# Reshaping an antibody Fv against a bacterial transcriptional regulator

The target, a bacterial transcriptional regulator or one domain of it: EDQHELALARAPQRASVPLEMIRAQKTSAAAFTLACSVSGLEDKEIYLALGIDAGYFSNIKKGKATLQADLLAQFCEVVGNTIYPEWTAFQVG

The starting Fv: VH: QVQLQETGGGLVQPGASMKLSCKASGFTIKSYTIYWVRQRPGQGLEWVAWISRLGGPTDYNDKVKGRATITRDTSSNTAYLQMSSLTSEDTAVYYCARRDNSRFYWGQGTTVTVSS VL: DIVLTQTPLTLPVSPGQRATISCRASQSVKDEGLNKLQWYQQKPGQPPKLLVYWGSYLESGVPARFSGSGSGTDFTLTIHPVEPEDFATYFCQQSLNYSLTFGGGTKLEIK

The two are predicted to dock like this:
């Protein structure tokens, strides 16, 4: 079981995603994109729920911007998984 | 443990309405997109309606659009499907399913029979 | 709508043999590197049971004799060796978007 999502984000439910899939992401943009794809939500649903601009959302996926840290909890709630913070935790451990 | 329990099926007359319930336990229903999926006798599965985990959006299969409504009540942890103007083509087992990303968790189903 | 075409419709096999079931999608079901394609087993009077998600990932508790492969538009479920409890109907399902579609099913029958 992956214990990291409990320390980094509050529910909703942790997605059942193999840890190796998360660890395989090479960049923060890839981890962010994986979290979005795993959610099954369309991009518009995500950025509207986050209250962020479509251009900023697109730039995060392209690696031209980074998700503001203060949005992390809301992002995990919107996408329904903790892939992104789990990936960042693996980078520092 | 995650469970979904559908109720409200049974024998109904053509032209009547029905309301199916999907009681969730082991998880908070509003945290997930909920589907109703049906299976006609001897046939495959067909999505009927979904309600987004994001609180607003719903949509319906074209075969039921205009006569179906999916709702949920977070206080009772229950999702509902209401359908009107039922025909024999609506005879099916109706499943409630929780979408967890691409992984779906299914209830046991409730059978609706529309007979003349 | 994304049409999923399964072959064969009926697959007679003996226990101990290999069963191979194909699912072809009318367009790619791959999104950002993930194949949004699932396989289910269904026995009479029961709900679908998830076997494989994202084309090739085995659901927890599913025996290793089940495996999924393929990408994009062409997917395969393999059962090897077939056990007596595996005689059932198998469906593929795509989840690329909200408008889910399912294959017509393949009935695995005892030869």
């Amino acid at each position: 079981e992956d214990q990291h999502e409990l320390a980094l984000a509050r529910a909703p439910q942790r997605a059942s995603v193999p840890l190796e899939m998360i660890r395989a992401q090479k960049t923060s943009a890839a981890a962010f994109t994986l979290a979005c794809s795993v959610s099954g939500l369309e991009d518009k649903e995500i950025y509207l729920a986050l209250g962020i601009d479509a251009g900023y959302f697109s730039n995060i996926k392209k690696g031209k911007a980074t998700l503001q840290a203060d949005l992390l909890a809301q992002f995990c709630e919107v996408v329904g998984n903790t892939i992104y913070p789990e990936w960042t935790a693996f980078q520092v451990g | 443990q995650v469970q979904l329990q559908e109720t409200g099926g049974g024998l109904v007359q053509p032209g009547a309405s029905m309301k199916l319930s999907c009681k969730a336990s082991g998880f908070t229903i509003k945290s997930y997109t909920i589907y109703w999926v049906r299976q006609r006798p001897g046939q495959g599965l067909e999505w009927v309606a979904w309600i987004s985990r994001l609180g607003g959006p719903t949509d319906y299969n074209d075969k039921v659009k205009g006569r179906a409504t999916i709702t949920r009540d977070t206080s009772s942890n229950t999702a509902y499907l209401q359908m009107s103007s039922l025909t024999s083509e609506d005879t099916a087992v109706y499943y409630c399913a929780r979408r967890d990303n691409s992984r779906f968790y299914w209830g046991q189903g409730t059978t609706v029979t529309v007979s003349s | 709508d994304i049409v999923l075409t399964q072959t064969p419709l009926t697959l007679p096999v003996s226990p101990g043999q290999r069963a191979t079931i194909s699912c072809r999608a009318s367009q790619s079901v791959k999104d950002e590197g993930l194949n949004k394609l699932q396989w289910y087993q269904q026995k009479p009077g029961q709900p679908p049971k998830l076997l494989v998600y994202w084309g090739s990932y085995l659901e927890s508790g599913v025996p290793a004799r089940f495996s999924g492969s393929g990408s994009g538009t062409d997917f395969t479920l393999t059962i090897h060796p077939v056990e007596p409890e595996d005689f059932a109907t198998y469906f593929c399902q795509q989840s690329l978007n909200y408008s889910l579609t399912f294959g017509g099913g393949t009935k695995l029958e005892i030869k």

Heavy and light chain residues carry the prefixes H: and L: and are numbered sequentially along each chain; unprefixed residues belong to the target. Every structure and binding outcome here comes from prediction, not measurement.

At the start, L:L34, L:W54 and L:Y57 cover a nonpolar patch on the target made of V17, P18, M21, L34 and V38, while L:D31 and L:K36 hydrogen-bond to S37. CDR-H2 and CDR-L3 meet around the helical glutamate E45, H:R53 reaches the backbone of E77 and V78, and CDR-H3 lies against S16 and V38.

## H:K30S + H:S52G + H:R103I + L:N97T

Of these four residues, only H:R103 makes a firm contact, packing against S16 and hydrogen-bonding to it. H:S52 grazes E45, L:N97 grazes E42, and H:K30 has no steady partner.

The mutant is predicted to lose affinity, so the starting design remains the current lead. H:I103 just brushes A15, and the other new residues hold nothing. H:L54 and L:Y98 also stop packing against E45. That loosening may be the cost, though no single swap can be blamed.

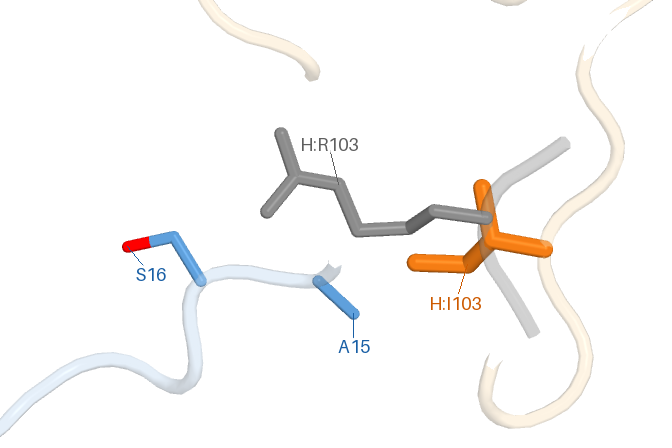
H:R103I beside target A15 and S16, with the old side chain gray, the new one orange and target residues blue. Here and below, any dashes link polar atoms that lie close in one sampled model; the text follows the consensus of the predictions, so the two can differ.

## H:P57R

H:P57, in CDR-H2, has no steady contact with the target.

With arginine here, modelled binding rises, and the mutant becomes the current lead. H:R57 forms salt bridges with both E42 and E45, and L:Y98 now packs on E42 too. A long, positive side chain probably suits this spot because it can reach two carboxylates that proline leaves unused.

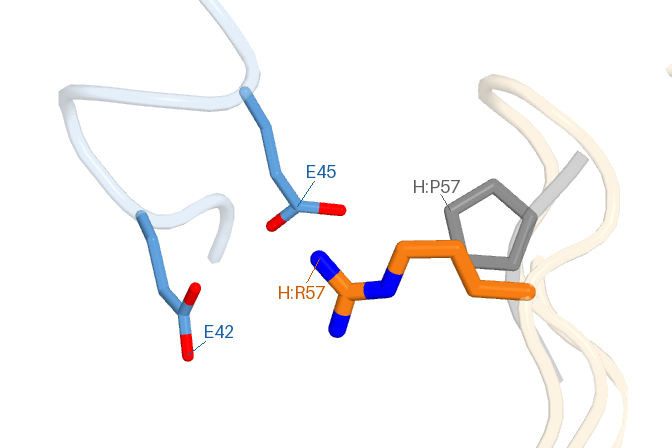
H:P57R with target E42 and E45.

## H:R103N

In the current lead, H:R103 of CDR-H3 only skims A15 and S16.

H:R103N makes predicted binding stronger and is carried forward. The contacts do not explain why: asparagine finds no steady partner, H:N101 loses a hydrogen bond to the S39 backbone, and L:L34 comes off S37.

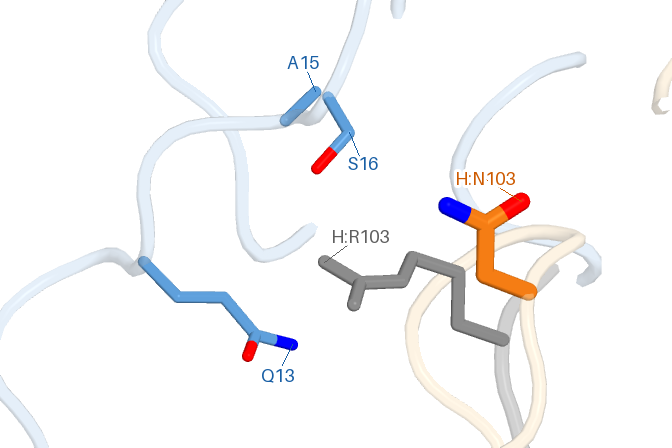
H:R103N near target Q13, A15 and S16.

## L:Y98R

L:Y98, in CDR-L3, packs against E42 and E45 and hydrogen-bonds to E45.

The arginine mutant performs worse than the current lead in the prediction and is dropped. L:R98 does form salt bridges with both glutamates, and hydrogen bonds appear elsewhere, but L:L34 trades its packing on V38 for target L34. With H:R57 already serving this acidic pair, a second arginine may add too little to replace the tyrosine's ring and hydroxyl.

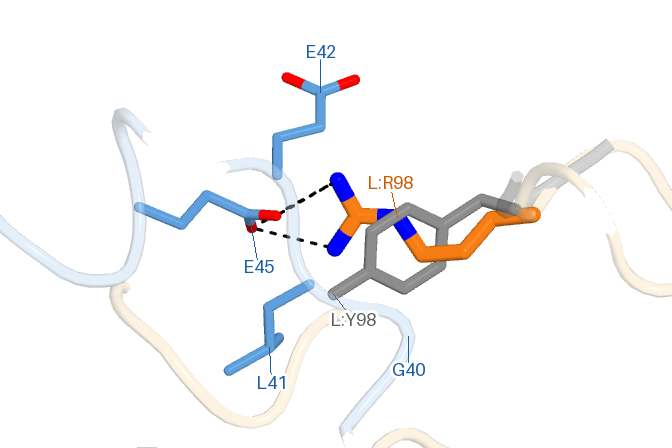
L:Y98R among target G40, L41, E42 and E45.

## H:G55R

H:G55, in CDR-H2, makes no steady target contact.

Judged against the current lead, H:G55R reduces computed binding and is not kept. The arginine finds no partner either, and L:Y98 loses its packing on E42. The swap seems to disturb the nearby interface while offering nothing in return.

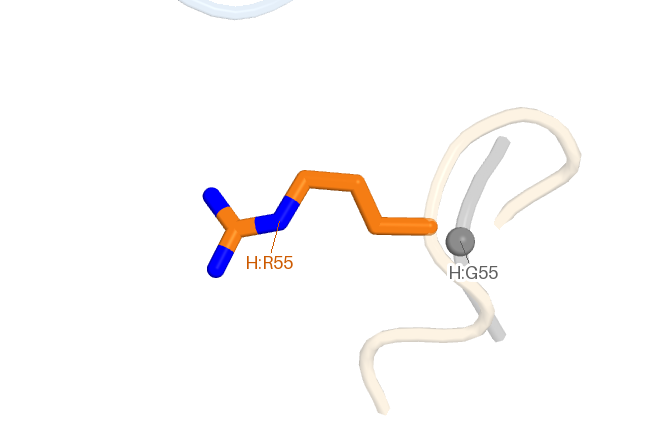
H:G55R, with no target residue close enough to be drawn.

## L:Y98F

This swap removes only the hydroxyl from the tyrosine that packs on E42 and E45 and hydrogen-bonds to E45.

The predicted hold on the target is far looser, and the lead stands. L:F98 merely brushes G40, L41 and E45, and H:R57 loses its salt bridge with E42. The hydroxyl probably anchors the ring and helps organize the whole cluster. That would also explain the smaller penalty for arginine, which can still bond to E45.

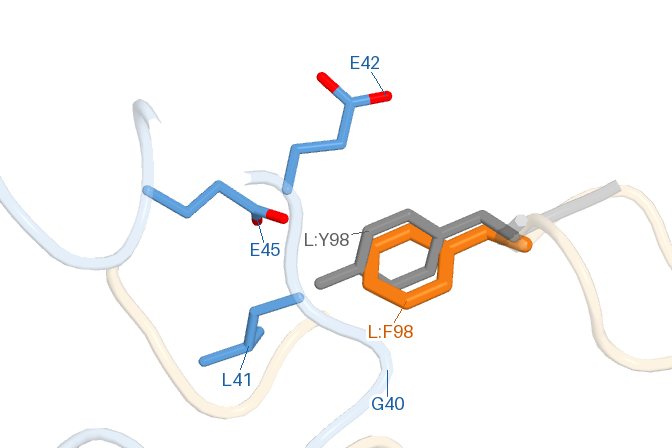
L:Y98F among target G40, L41, E42 and E45.

## H:K30T + L:D31N + L:Y57F + L:Y98P

In the current lead, H:K30 forms a salt bridge with E5, and L:D31 hydrogen-bonds to S37 through both backbone and side chain. L:Y57 rests on P18 and M21, and L:Y98 on the glutamate pair.

This mutant is expected to lose a great deal of affinity and is set aside. H:T30 lets go of E5, L:N31 keeps only the backbone bond, and L:F57 packs as the tyrosine did. L:P98 hardly reaches E42, and the H:R57 bridge to E42 breaks again. Given the phenylalanine result, losing L:Y98 is a likely contributor, though it is not isolated here.

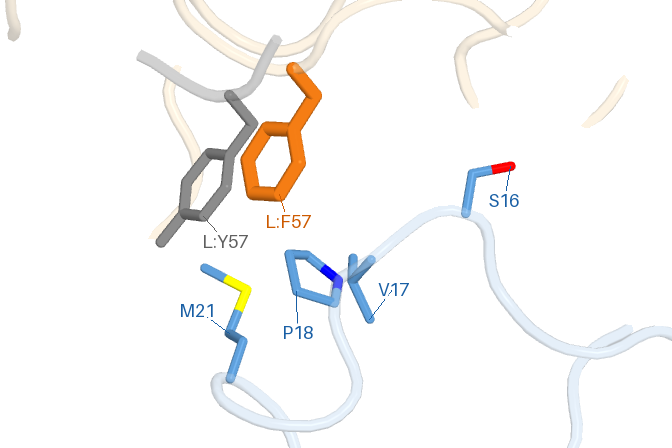
L:Y57F beside target S16, V17, P18 and M21.

## H:R57P

This swap restores the starting proline where H:R57 bridges E42 and E45.

Modelled binding drops sharply, so arginine stays. Proline contacts neither glutamate, and L:Y98 slips off E42. This mirrors the forward swap and suggests that the arginine and tyrosine support each other.

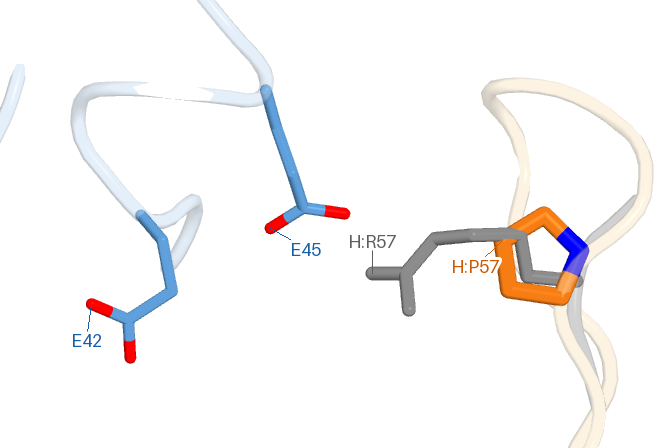
H:R57P with target E42 and E45.

## H:R53Y + H:R57P + H:R99Q + L:L100V

H:R53 hydrogen-bonds to the backbone of E77 and V78, and H:R57 pairs with the two glutamates. H:R99 grazes G40, while L:L100 has no steady contact.

Together the swaps make predicted binding weaker, and none is kept. H:Y53 retains the bond to V78 and packs on L41 and V78, but the other three new residues hold nothing. The missing H:R57 salt bridges are the likely cost. The loss is smaller than with H:R57P alone, so the tyrosine's packing or new binder contacts with R14 and A15 may partly compensate.

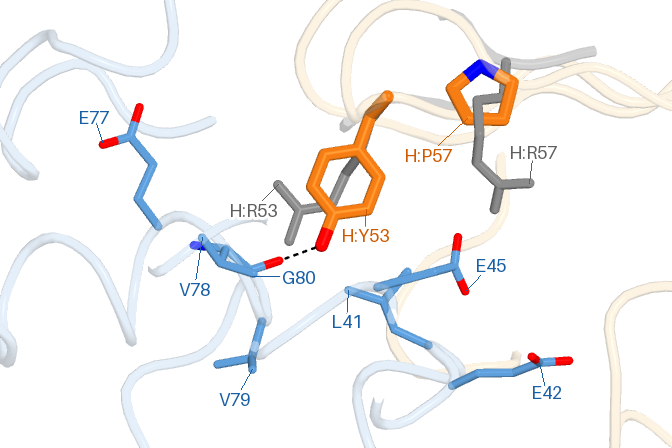
H:R53Y and H:R57P with target L41, E42, E45 and E77 through G80.

## H:K30S + H:G55F + L:G33V + L:S99N

H:K30 has its salt bridge with E5. H:G55, L:G33 and L:S99 have no steady target contacts.

This mutant is predicted to perform better than the current lead and replaces it, with all four swaps. H:F55 packs along the helix at E45, L48 and A49, and L:V33 packs on target L34, which L:L34 now touches as well. H:S30 and L:N99 have no partners. The E5 bridge and the backbone bond from L:D31 to S37 are lost, and L:E32 sits close to the like-charged D43.

The added nonpolar packing plausibly outweighs those costs, although the credit cannot be divided. At heavy position 55, a ring can lie on a helix face that arginine failed to engage.

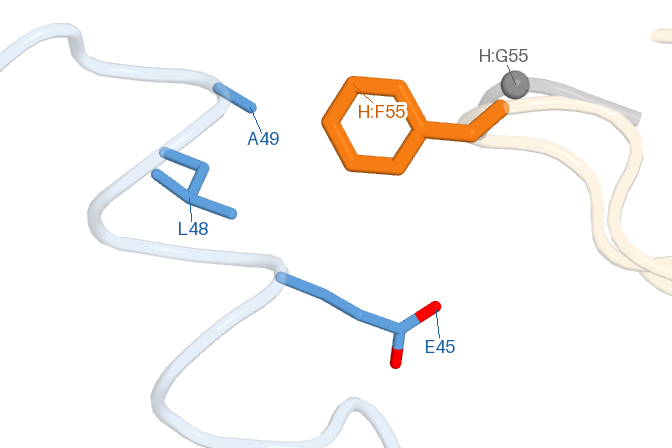
H:G55F against target E45, L48 and A49.

## H:D100E

H:D100, in CDR-H3, has no steady partner on the target.

Relative to the current lead, H:D100E brings essentially no change in computed binding and is not adopted. The longer side chain just reaches Q13, apparently too lightly to matter.

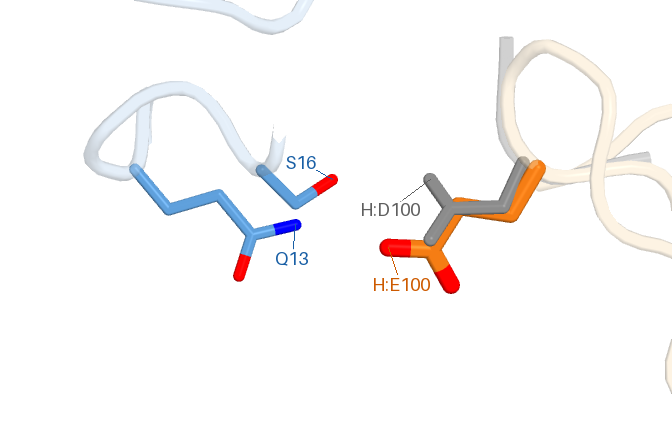
H:D100E near target Q13 and S16.

## H:R99Q

H:R99, also in CDR-H3, makes only a glancing contact with G40.

The predicted hold is neither tighter nor looser, and the lead is unchanged. Glutamine gives up that contact, which suggests that neither it nor the positive charge contributes much.

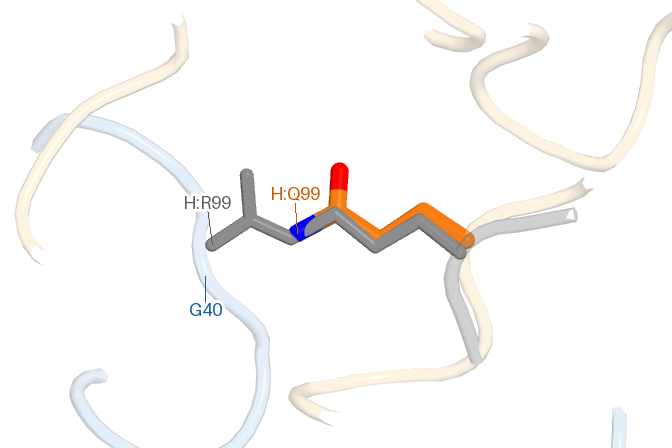
H:R99Q near target G40.

## L:N97T

L:N97 neighbours L:Y98 but has no steady target contact in the current lead.

The mutant is expected to keep about the same affinity and is not carried forward. Threonine makes no contact either, so the target probably has little means of telling them apart.

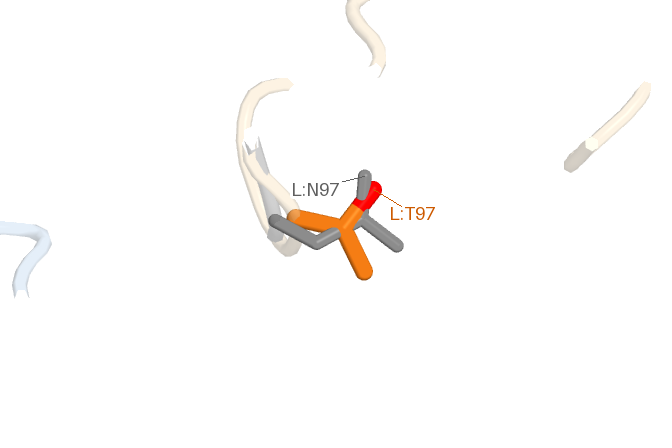
L:N97T, with no target residue near enough to be drawn.

## L:Y53L

L:Y53 is a framework residue that lightly touches S16 and P18.

With leucine, modelled binding holds steady, and the lead stays. Those light contacts vanish, while target R10 packs against H:Y32 and forms a salt bridge with H:D100, but also comes near the positive H:R53. These changes may cancel, or may simply be too peripheral to count.

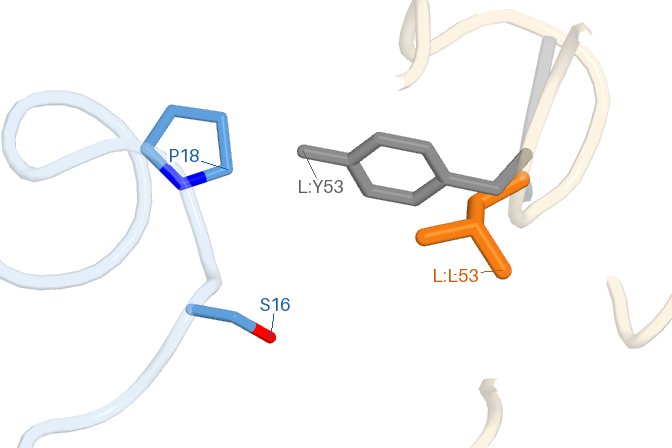
L:Y53L beside target S16 and P18.

## H:F55N + L:V33N + L:L34V + L:Y57L

All four residues pack on the target: H:F55 on E45, L48 and A49; L:V33 on L34; L:L34 on M21, L34 and V38; and L:Y57 on P18 and M21.

The swaps make predicted binding far weaker and are discarded. Neither asparagine holds a contact, L:V34 only skims the patch, L:L57 keeps P18 but loses M21, and the Fv shifts on the target. Smaller or more polar side chains probably cannot cover these surfaces, though their individual shares are unknown.

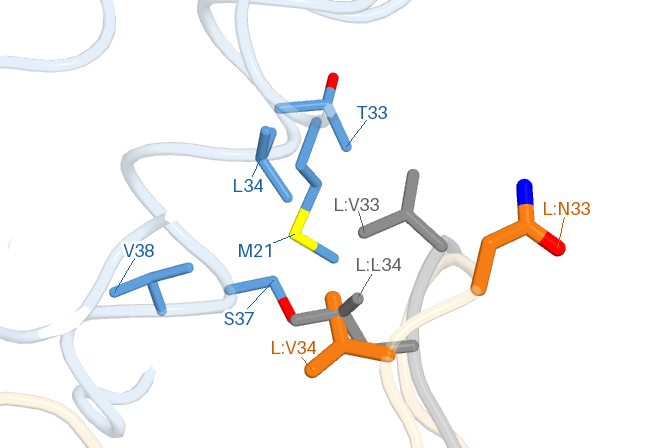
L:L34V and L:V33N with target M21, T33, L34, S37 and V38.

## The resulting design and what the target wants

The best design carries H:K30S + H:G55F + H:P57R + H:R103N + L:G33V + L:S99N. It is predicted to bind far better than the start, with a confidently modelled interface.

Its sequence: VH: QVQLQETGGGLVQPGASMKLSCKASGFTISSYTIYWVRQRPGQGLEWVAWISRLFGRTDYNDKVKGRATITRDTSSNTAYLQMSSLTSEDTAVYYCARRDNSNFYWGQGTTVTVSS VL: DIVLTQTPLTLPVSPGQRATISCRASQSVKDEVLNKLQWYQQKPGQPPKLLVYWGSYLESGVPARFSGSGSGTDFTLTIHPVEPEDFATYFCQQSLNYNLTFGGGTKLEIK

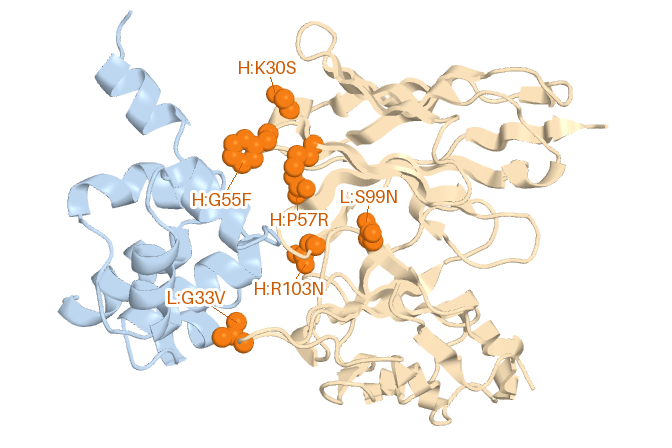
The whole final complex, with the target pale blue, the binder pale orange and side chains that differ from the start as orange spheres.

The predictions most clearly favor arginine at H:57 and tyrosine at L:98, working together on E42 and E45. They also favor nonpolar packing on either side, though that evidence comes from combined swaps: phenylalanine at H:55 against L48 and A49, and L:V33, L:L34 and an aromatic ring at L:57 over P18, M21, L34 and V38. L:W54 on that patch, L:D31 and L:K36 at S37, and H:R53 at the V78 backbone persist but are never tested alone.

Asparagine is favored over arginine at H:103 for reasons the contacts leave unclear, while H:99, H:100, L:53 and L:97 tolerate the swaps tried. The predictions argue against removing the L:Y98 hydroxyl or the H:R57 salt bridges, placing further arginines at L:98 or H:55, and making the packing residues smaller or more polar as a group.